Designing a minibinder against a transglycosylase SLT domain protein

The starting design is a 63-residue minibinder with three helices, set against a transglycosylase SLT domain-containing protein from Alphaproteobacteria. All structures and binding effects here are computed, and only experiments could confirm them.

Target sequence: MPVYLLRWGALALALFTVGCGSSDRMPRNTEDICAIYQDNPHWRRAVAQARDKWGAPEEVKMAIIWRESSFRAEARPPRTYTPGIPTGRVSSAYGYSQAIDGTWDWYEKDTGHSGDRDEFEDAIDFVGWYMAKTRRANGVAMNDAYNQYLNYHEGHAGYRRGDWRNKAWLMRAAAQVQAQADRYRLQASRCRA

Starting design: MASSDDSEDEAEEALFRLFWAANDAEQRGDEELERLIFAAIMELRSKVGLSDEEFIDFVRSTQ

A model of the two together, with the target as the first chain:
């Protein structure tokens, strides 16, 4: 057997093992948390670990991810266009959590963890961490998905300024996040063991 | 009254779905489809009365 075939075979295996995070699947049904976990069973363990670390309930973290990216690993904000010409993106948001660069850098510095926004385990830990910061900064209960989402969208200072009270669409979005968290909580109690 | 709020909720949900469809087209490298979907987003946004600034705020978290 030619030596170059062995070298190519070894190279292919190395490339395959380097991309081990690529085994995650886009959930087929994001309205059903049990179906989400059936598509990616290791996600439930990551959600539980973040819950235990930060006191952040499963259903709230998952509802935030649902709203921010619909569980898309490489989600990006829309580009801006001048007619016919892309001009940039509206923010540095990226991945499952749509964390922006500055907030992701804060998370990594505060925790000492080096993570990736397109890795679910890192993204769900970030959401839990941010929720704990929200409780610390603004006194929002960890199961209060409505106000947790308002803080997530506006930032802690933005929430306190109160401009969100004039954004009817944002209050509707926060209500949807709370409703989705409530649905996920009920569903999660019924997932097959 | 209540139907107006339901109509805005439905239109915002449609904007959200189109936003993700455009994102998916971009990730596949389908620039023509991405532009067509973005044009539909801008038309729907205009019909529901979201300004450019409100739409940017709609799609952007600032943590």
């Amino acid at each position: 057997m030619p030596v170059y075939l062995l070298r190519w075979g070894a190279l292919a295996l190395a490339l395959f093992t380097v991309g081990c995070g690529s085994s995650d699947r886009m959930p087929r049904n994001t309205e059903d948390i049990c179906a989400i976990y059936q598509d990616n069973p290791h996600w439930r363990r990551a959600v539980a670990q973040a819950r235990d670390k930060w006191g952040a309930p499963e259903e709230v973290k998952m509802a935030i991810i649902w709203r921010e990216s619909s569980f898309r690993a490489e989600a990006r904000p829309p580009r801006t266009y001048t007619p016919g010409i892309p001009t940039g993106r509206v923010s540095s948001a990226y991945g499952y959590s749509q964390a922006i660069d500055g907030t992701w850098d804060w998370y990594e510095k505060d925790t000492g963890h080096s993570g990736d926004r397109d890795e679910f385990e890192d993204a769900i830990d970030f959401v839990g961490w941010y929720m704990a910061k929200t409780r610390r900064a603004n006194g929002v209960a960890m199961n209060d998905a409505y106000n947790q989402y308002l803080n997530y969208h506006e930032g802690h200072a933005g929430y306190r300024r109160g401009d969100w009270r004039n954004k009817a669409w944002l209050m509707r979005a926060a209500a949807q996040v709370q409703a989705q968290a409530d649905r996920y909580r009920l569903q999660a109690s019924r997932c097959r063991a | 009254m209540a139907s107006s709020d339901d109509s805005e909720d439905e239109a915002e949900e449609a904007l959200f779905r189109l936003f993700w469809a455009a994102n998916d087209a971009e990730q596949r490298g389908d620039e023509e489809l991405e532009r067509l979907i973005f044009a539909a987003i801008m038309e729907l946004r205009s019909k529901v009365g979201l300004s450019d600034e409100e739409f940017i705020d709609f799609v952007r978290s600032t943590q």

The binder's first helix runs from the target's Trp169 and Arg172, past Arg67 and Arg72, to Arg79 and Arg89, offering aromatic rings for packing and acids for salt bridges. The second helix touches the target's Tyr81, while the third helix and tail lie along its Val90, Trp169 and His153. Each round mutates the baseline, meaning the best design so far.

What does W20F do to the binder's Trp20, which packs against the target's Glu68, Ser69, Arg72 and Ala75? The prediction is essentially unchanged, and the baseline stays. Phenylalanine keeps most of these neighbours, trading Ala75 for Ser70, so a smaller aromatic ring seems able to cover this patch.

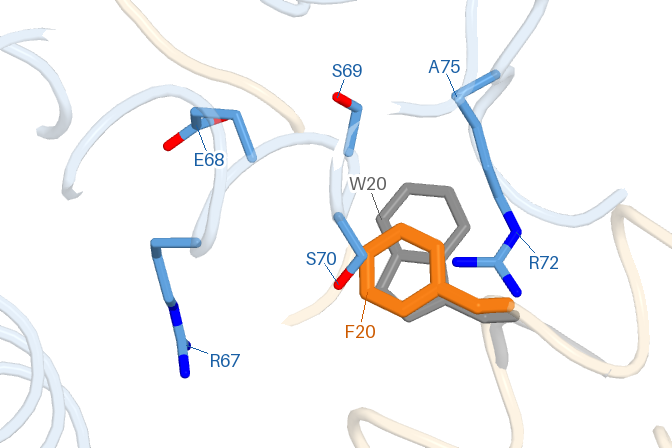
W20F beside the target's Glu68, Ser69 and Arg72, with the old side chain gray, the new one orange and target residues blue. Throughout, dashed lines are the polar contacts of just the one model drawn; a bond that most other predictions lack is treated as absent in the text.

How does N23I/Q27K fare? The binder's Asn23 hydrogen-bonds to the backbone of the target's Arg76, and Gln27 both packs on the target's Glu74 and bonds to its backbone. The pair comes out behind in the prediction, with no reliable placement on the target. Isoleucine cannot make the side-chain hydrogen bond, and lysine adds positive charge near several arginines; either could be responsible.

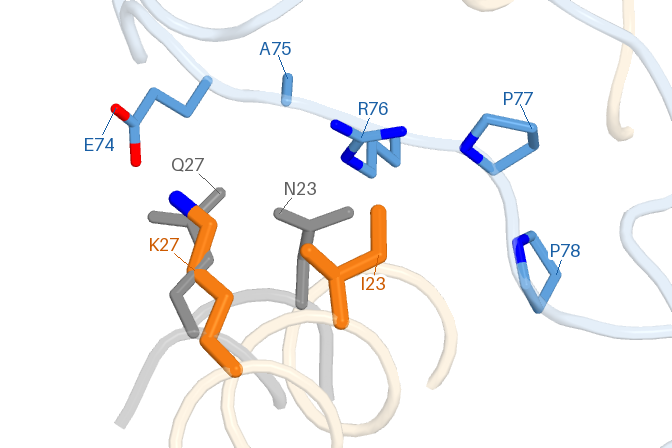
N23I/Q27K near the target's Glu74, Ala75 and Arg76.

What follows from E26R, given that the binder's Glu26 forms salt bridges with the target's Arg79 and Arg89? The modelled interaction gets weaker, and the binder's position becomes uncertain. The likely reason is that a negative charge suited to those arginines has become a positive one that repels them.

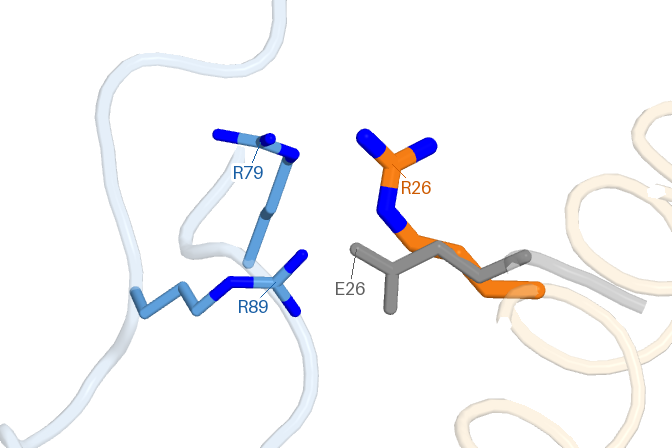
E26R with the target's Arg79 and Arg89.

Where does E12L/R60K/T62P lead? The binder's Glu12 packs on the target's Trp169 and pairs with Arg172. Its Arg60 rests on the target's Ser91, and both Arg60 and Thr62 hydrogen-bond to His153, with Thr62 also reaching the backbone of Glu154.

The result is a predicted gain, and this design becomes the baseline. Leu12 packs on the target's Arg172 and Ala173, Lys60 lies on Val90 and bonds through its backbone to Ser91, and Pro62 rests on Tyr152. The binder's Asp5 and Glu13 gain salt bridges to Arg172 and Arg67, respectively. Nonpolar packing and a stiffer tail may outweigh the lost polar contacts, though no single mutation can be credited.

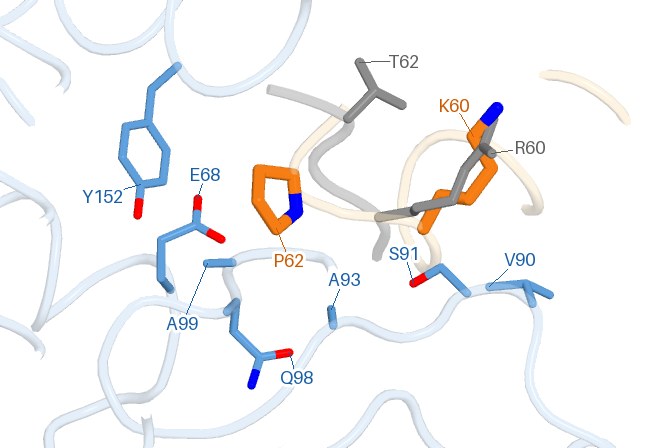
T62P and R60K among the target's Val90, Ser91 and Tyr152.

The binder's Leu50 packs on the target's Trp169, while Glu54 only grazes Trp169 and Asn166. What happens with L50M/E54M? It is predicted to destabilize the complex, and no dependable arrangement emerges. Flexible methionine may fit the tryptophan less well than leucine, or the lost acid may matter near the target's basic residues.

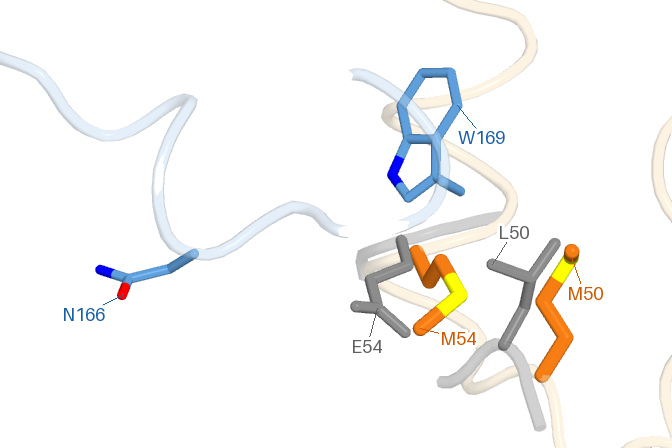
E54M and L50M beside the target's Asn166 and Trp169.

What about E26A/D57E/Q63L? The binder's Glu26 pairs with the target's Arg79 and Arg89, Asp57 pairs with Lys167 while sitting near the like-charged Glu154, and Gln63 makes a backbone hydrogen bond with His153. Together the mutations give a predicted loss. Leu63 packs on the target's Thr103, Phe126, Tyr130 and Tyr152, and Glu57 keeps its salt bridge, but Ala26 has no lasting contact. The binder's Glu34 also lets go of Arg79, so lost charge pairing plausibly outweighs the added packing.

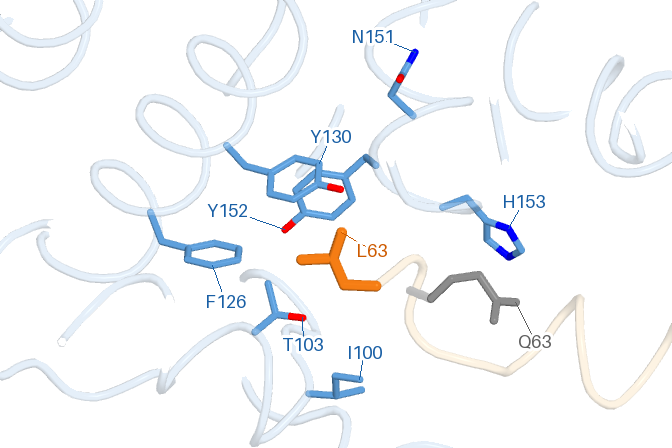
Q63L among the target's Thr103, Phe126, Tyr130 and Tyr152.

How does the complex respond to F16R/E54Q/D57N? The binder's Phe16 packs on the target's Arg67 and Ala173, Glu54 brushes Asn166 and Trp169, and Asp57 pairs with Lys167. The set is predicted to diminish binding and leaves the docking uncertain. All three mutations make the binder more positive, which probably suits this basic surface poorly.

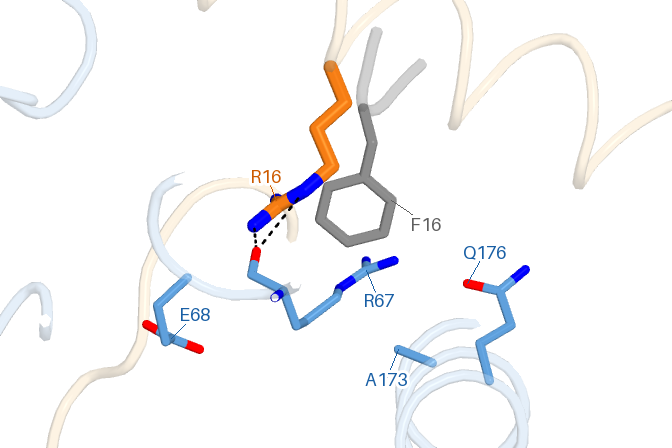
F16R near the target's Arg67 and Ala173.

What is the effect of E31D/F58W, where the binder's Glu31 pairs with the target's Arg79 and Phe58 packs on Trp169? This variant comes out behind in the prediction. Both contacts survive, while the binder's Phe16 leaves Ala173 and its Phe38 gains Pro78. The larger ring or shorter acid may shift the fit, but the contacts offer no clear explanation.

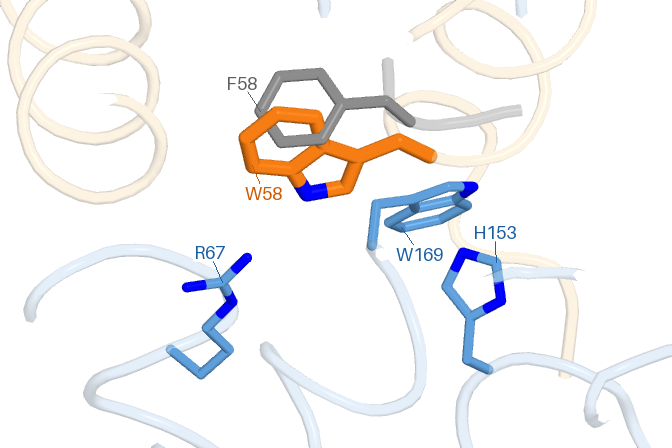
F58W with the target's Arg67, His153 and Trp169.

The binder's Phe19 rests on the target's Pro78, and Pro62 on Tyr152. What comes of F19Y/P62W? The modelled interaction weakens. Tyr19 covers Pro77 as well as Pro78, and Trp62 lies against His153 and Glu154 instead of Tyr152. Farther away, the binder's Leu12 moves from Arg172 and Ala173 to Trp169, and Glu13 loses its salt bridge to Arg67. The new rings find contacts, apparently at the expense of the first helix's seating.

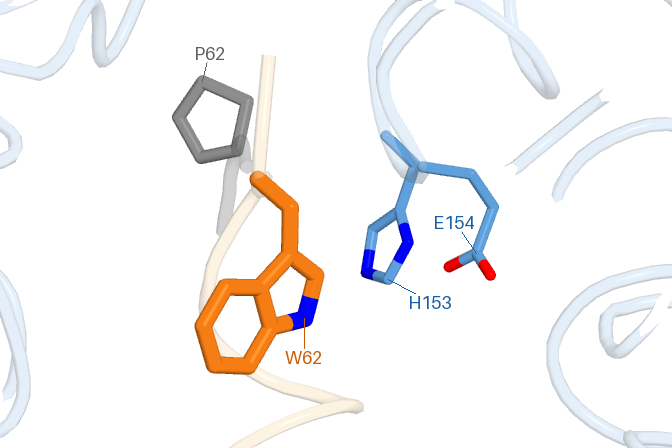
P62W beside the target's His153 and Glu154, with the old binder laid onto the new pose.

How does F19Y/W20I/Q27K turn out? The binder's Phe19 sits on the target's Pro78, Trp20 covers Glu68, Ser69, Ser70 and Arg72, and Gln27 bonds to the backbone of Glu74. The predicted loss is large, and no trustworthy pose is found. Since phenylalanine is tolerated at position 20, losing the flat ring is a plausible cause. However, F19Y and Q27K have each appeared in another unfavorable variant and may share the blame.

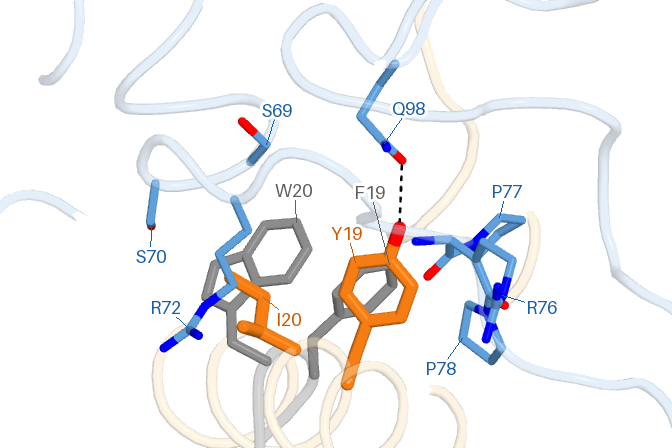
W20I and F19Y near the target's Ser69, Arg72 and Pro78.

What does V59Q/P62Q bring, with the binder's Val59 packed on the target's Val90 and Pro62 on Tyr152? It is predicted to destabilize the complex severely, leaving the binder without a well-defined placement. Two compact nonpolar residues become long polar ones, which probably costs packing and loosens the tail.

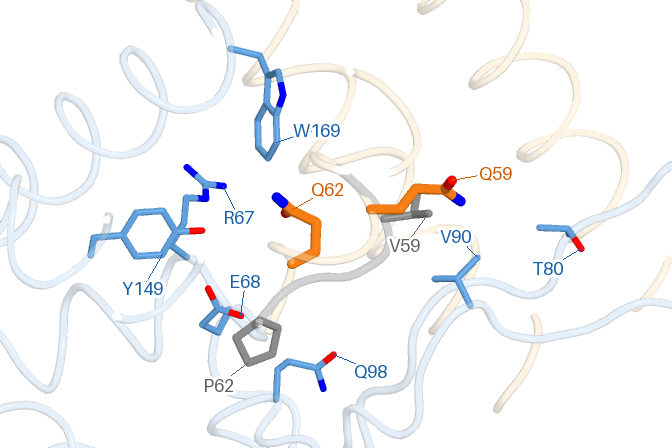
P62Q and V59Q near the target's Glu68, Val90 and Gln98, with the variant laid onto the earlier design's pose.

What does F16K do by itself, replacing the binder ring that packs on the target's Arg67 and Ala173? The mutation is predicted to diminish binding. Lys16 packs on Arg67 and bonds to its backbone, but it also brings like charges together and gives up Ala173. The binder's Asp5 and Leu12 lose Arg172 too. Along with the earlier arginine variant, this suggests that position 16 prefers a ring to a positive charge.

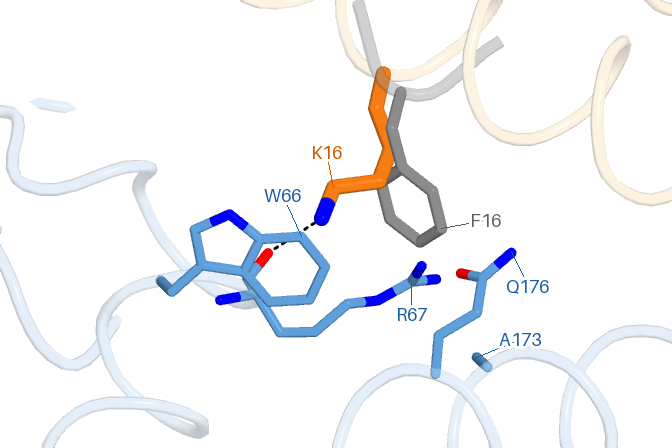
F16K with the target's Trp66, Arg67 and Ala173.

The binder's Phe38, on the second helix, lies against the target's Thr80 and Tyr81. Does F38I make a difference? The prediction stays about level, so the baseline is kept. Ile38 packs on the target's Pro78 instead, suggesting that either hydrophobic side chain can find a partner on this loop.

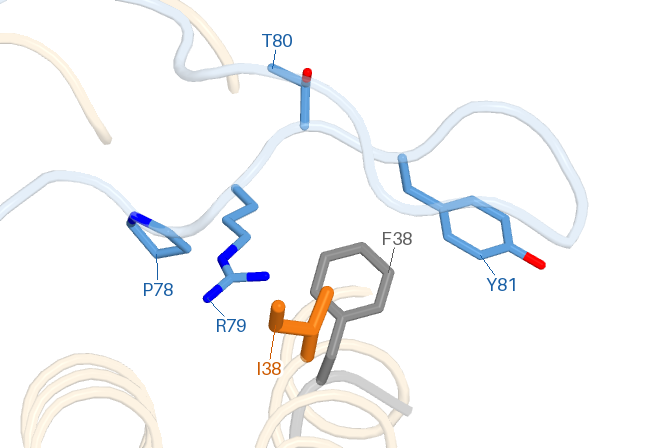
F38I beside the target's Pro78, Thr80 and Tyr81.

How does L12S/F58E compare, given that the binder's Leu12 packs on the target's Arg172 and Ala173, and Phe58 on Trp169? It comes out far behind in the prediction, with no convincing docked structure. Serine offers little packing surface, and glutamate puts a charge where two rings met. Because the starting design manages with a polar Glu12, the loss of Phe58 may matter more, although it is not tested alone.

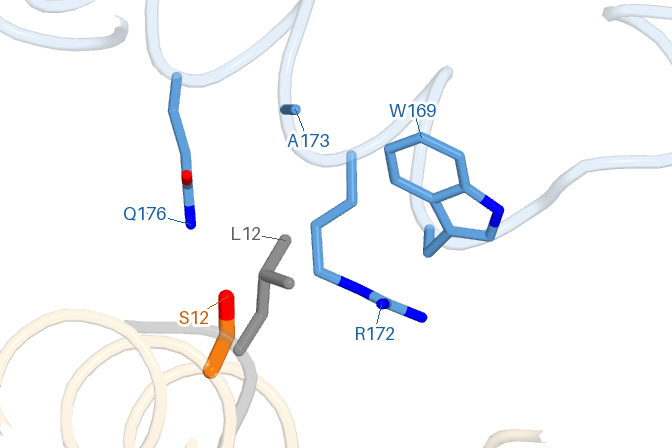
L12S near the target's Trp169, Arg172 and Ala173.

The binder's Ser61, in the tail, only skims the target's Glu68, Ser91, Ala93, Gln98 and His153. What happens with S61G? The modelled interaction gets much stronger, and the mutation joins the baseline. Gly61 merely brushes His153, so new contacts do not account for the gain. Glycine may relieve crowding or allow a backbone turn that seats the tail better.

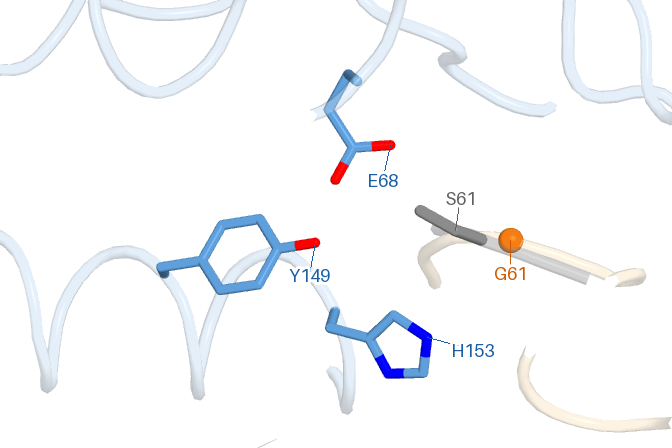
S61G with the target's Glu68, Tyr149 and His153.

What does E8A/N23F change? The binder's Glu8 packs on and forms a salt bridge with the target's Arg172, while Asn23 touches Ala75 and bonds to the backbone of Arg76. The pair is predicted to boost binding and is carried into the baseline. Ala8 still packs on Arg172, and Phe23 spreads over Arg72, Glu74, Ala75 and Arg76. The broad ring may repay the lost hydrogen bond in a way that the earlier isoleucine could not, but neither substitution is tested alone.

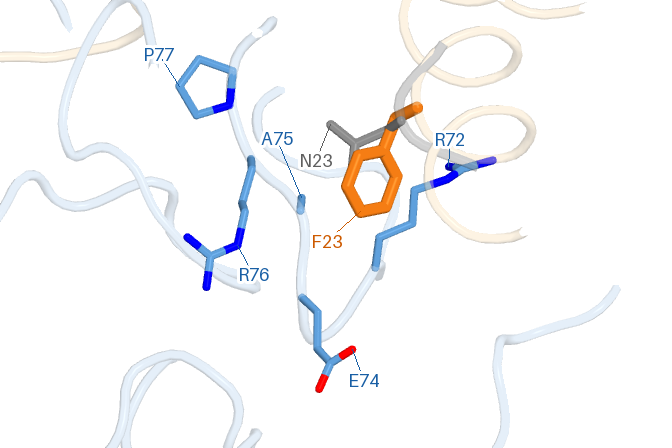
N23F against the target's Arg72, Glu74, Ala75 and Arg76.

The best design overall carries E8A/E12L/N23F/R60K/S61G/T62P. It comes out far ahead of the start in the prediction, and its interface is modelled with confidence.

Final design: MASSDDSADEALEALFRLFWAAFDAEQRGDEELERLIFAAIMELRSKVGLSDEEFIDFVKGPQ

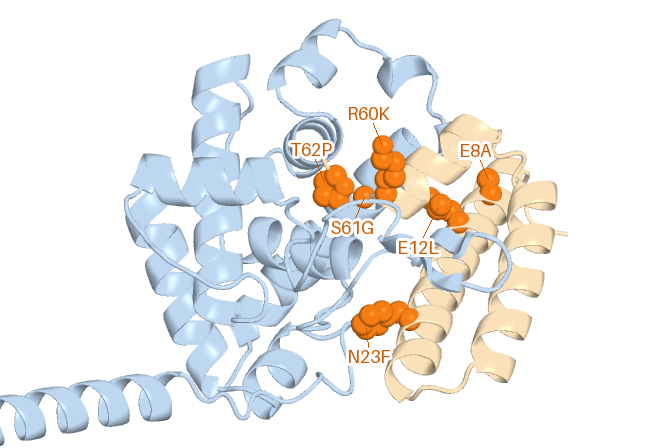
The whole final complex, with the target pale blue, the binder pale orange and side chains that differ from the start as orange spheres.

For this target, the predictions favor a hydrophobic binder face edged with acids. On the first helix, Leu12 and aromatic rings at 16, 19, 20 and 23 cover the target's Ala173, Arg67, Pro78 and the stretch from Glu68 to Arg76. Tryptophan or phenylalanine serves at 20, and phenylalanine or isoleucine at 38. Leu50 and Phe58 pack on the target's Trp169, and Val59 on Pro78 and Val90.

Around that face, the favored design pairs Asp5 and Asp9 with the target's Arg172, Glu13 with Arg67, Asp24 with Arg72, Glu26 with Arg79 and Arg89, Glu34 with Arg79, and Asp57 with Lys167. In the tail, glycine at 61 has the clearest individual support, next to a Pro62 that packs on Tyr152 and His153.

The predictions argue against positive charge at binder positions 16 and 26. Less certainly, because these mutations come in combinations, they also argue against removing the ring at 20, putting polar residues at 58 or 59, and placing larger side chains at 62.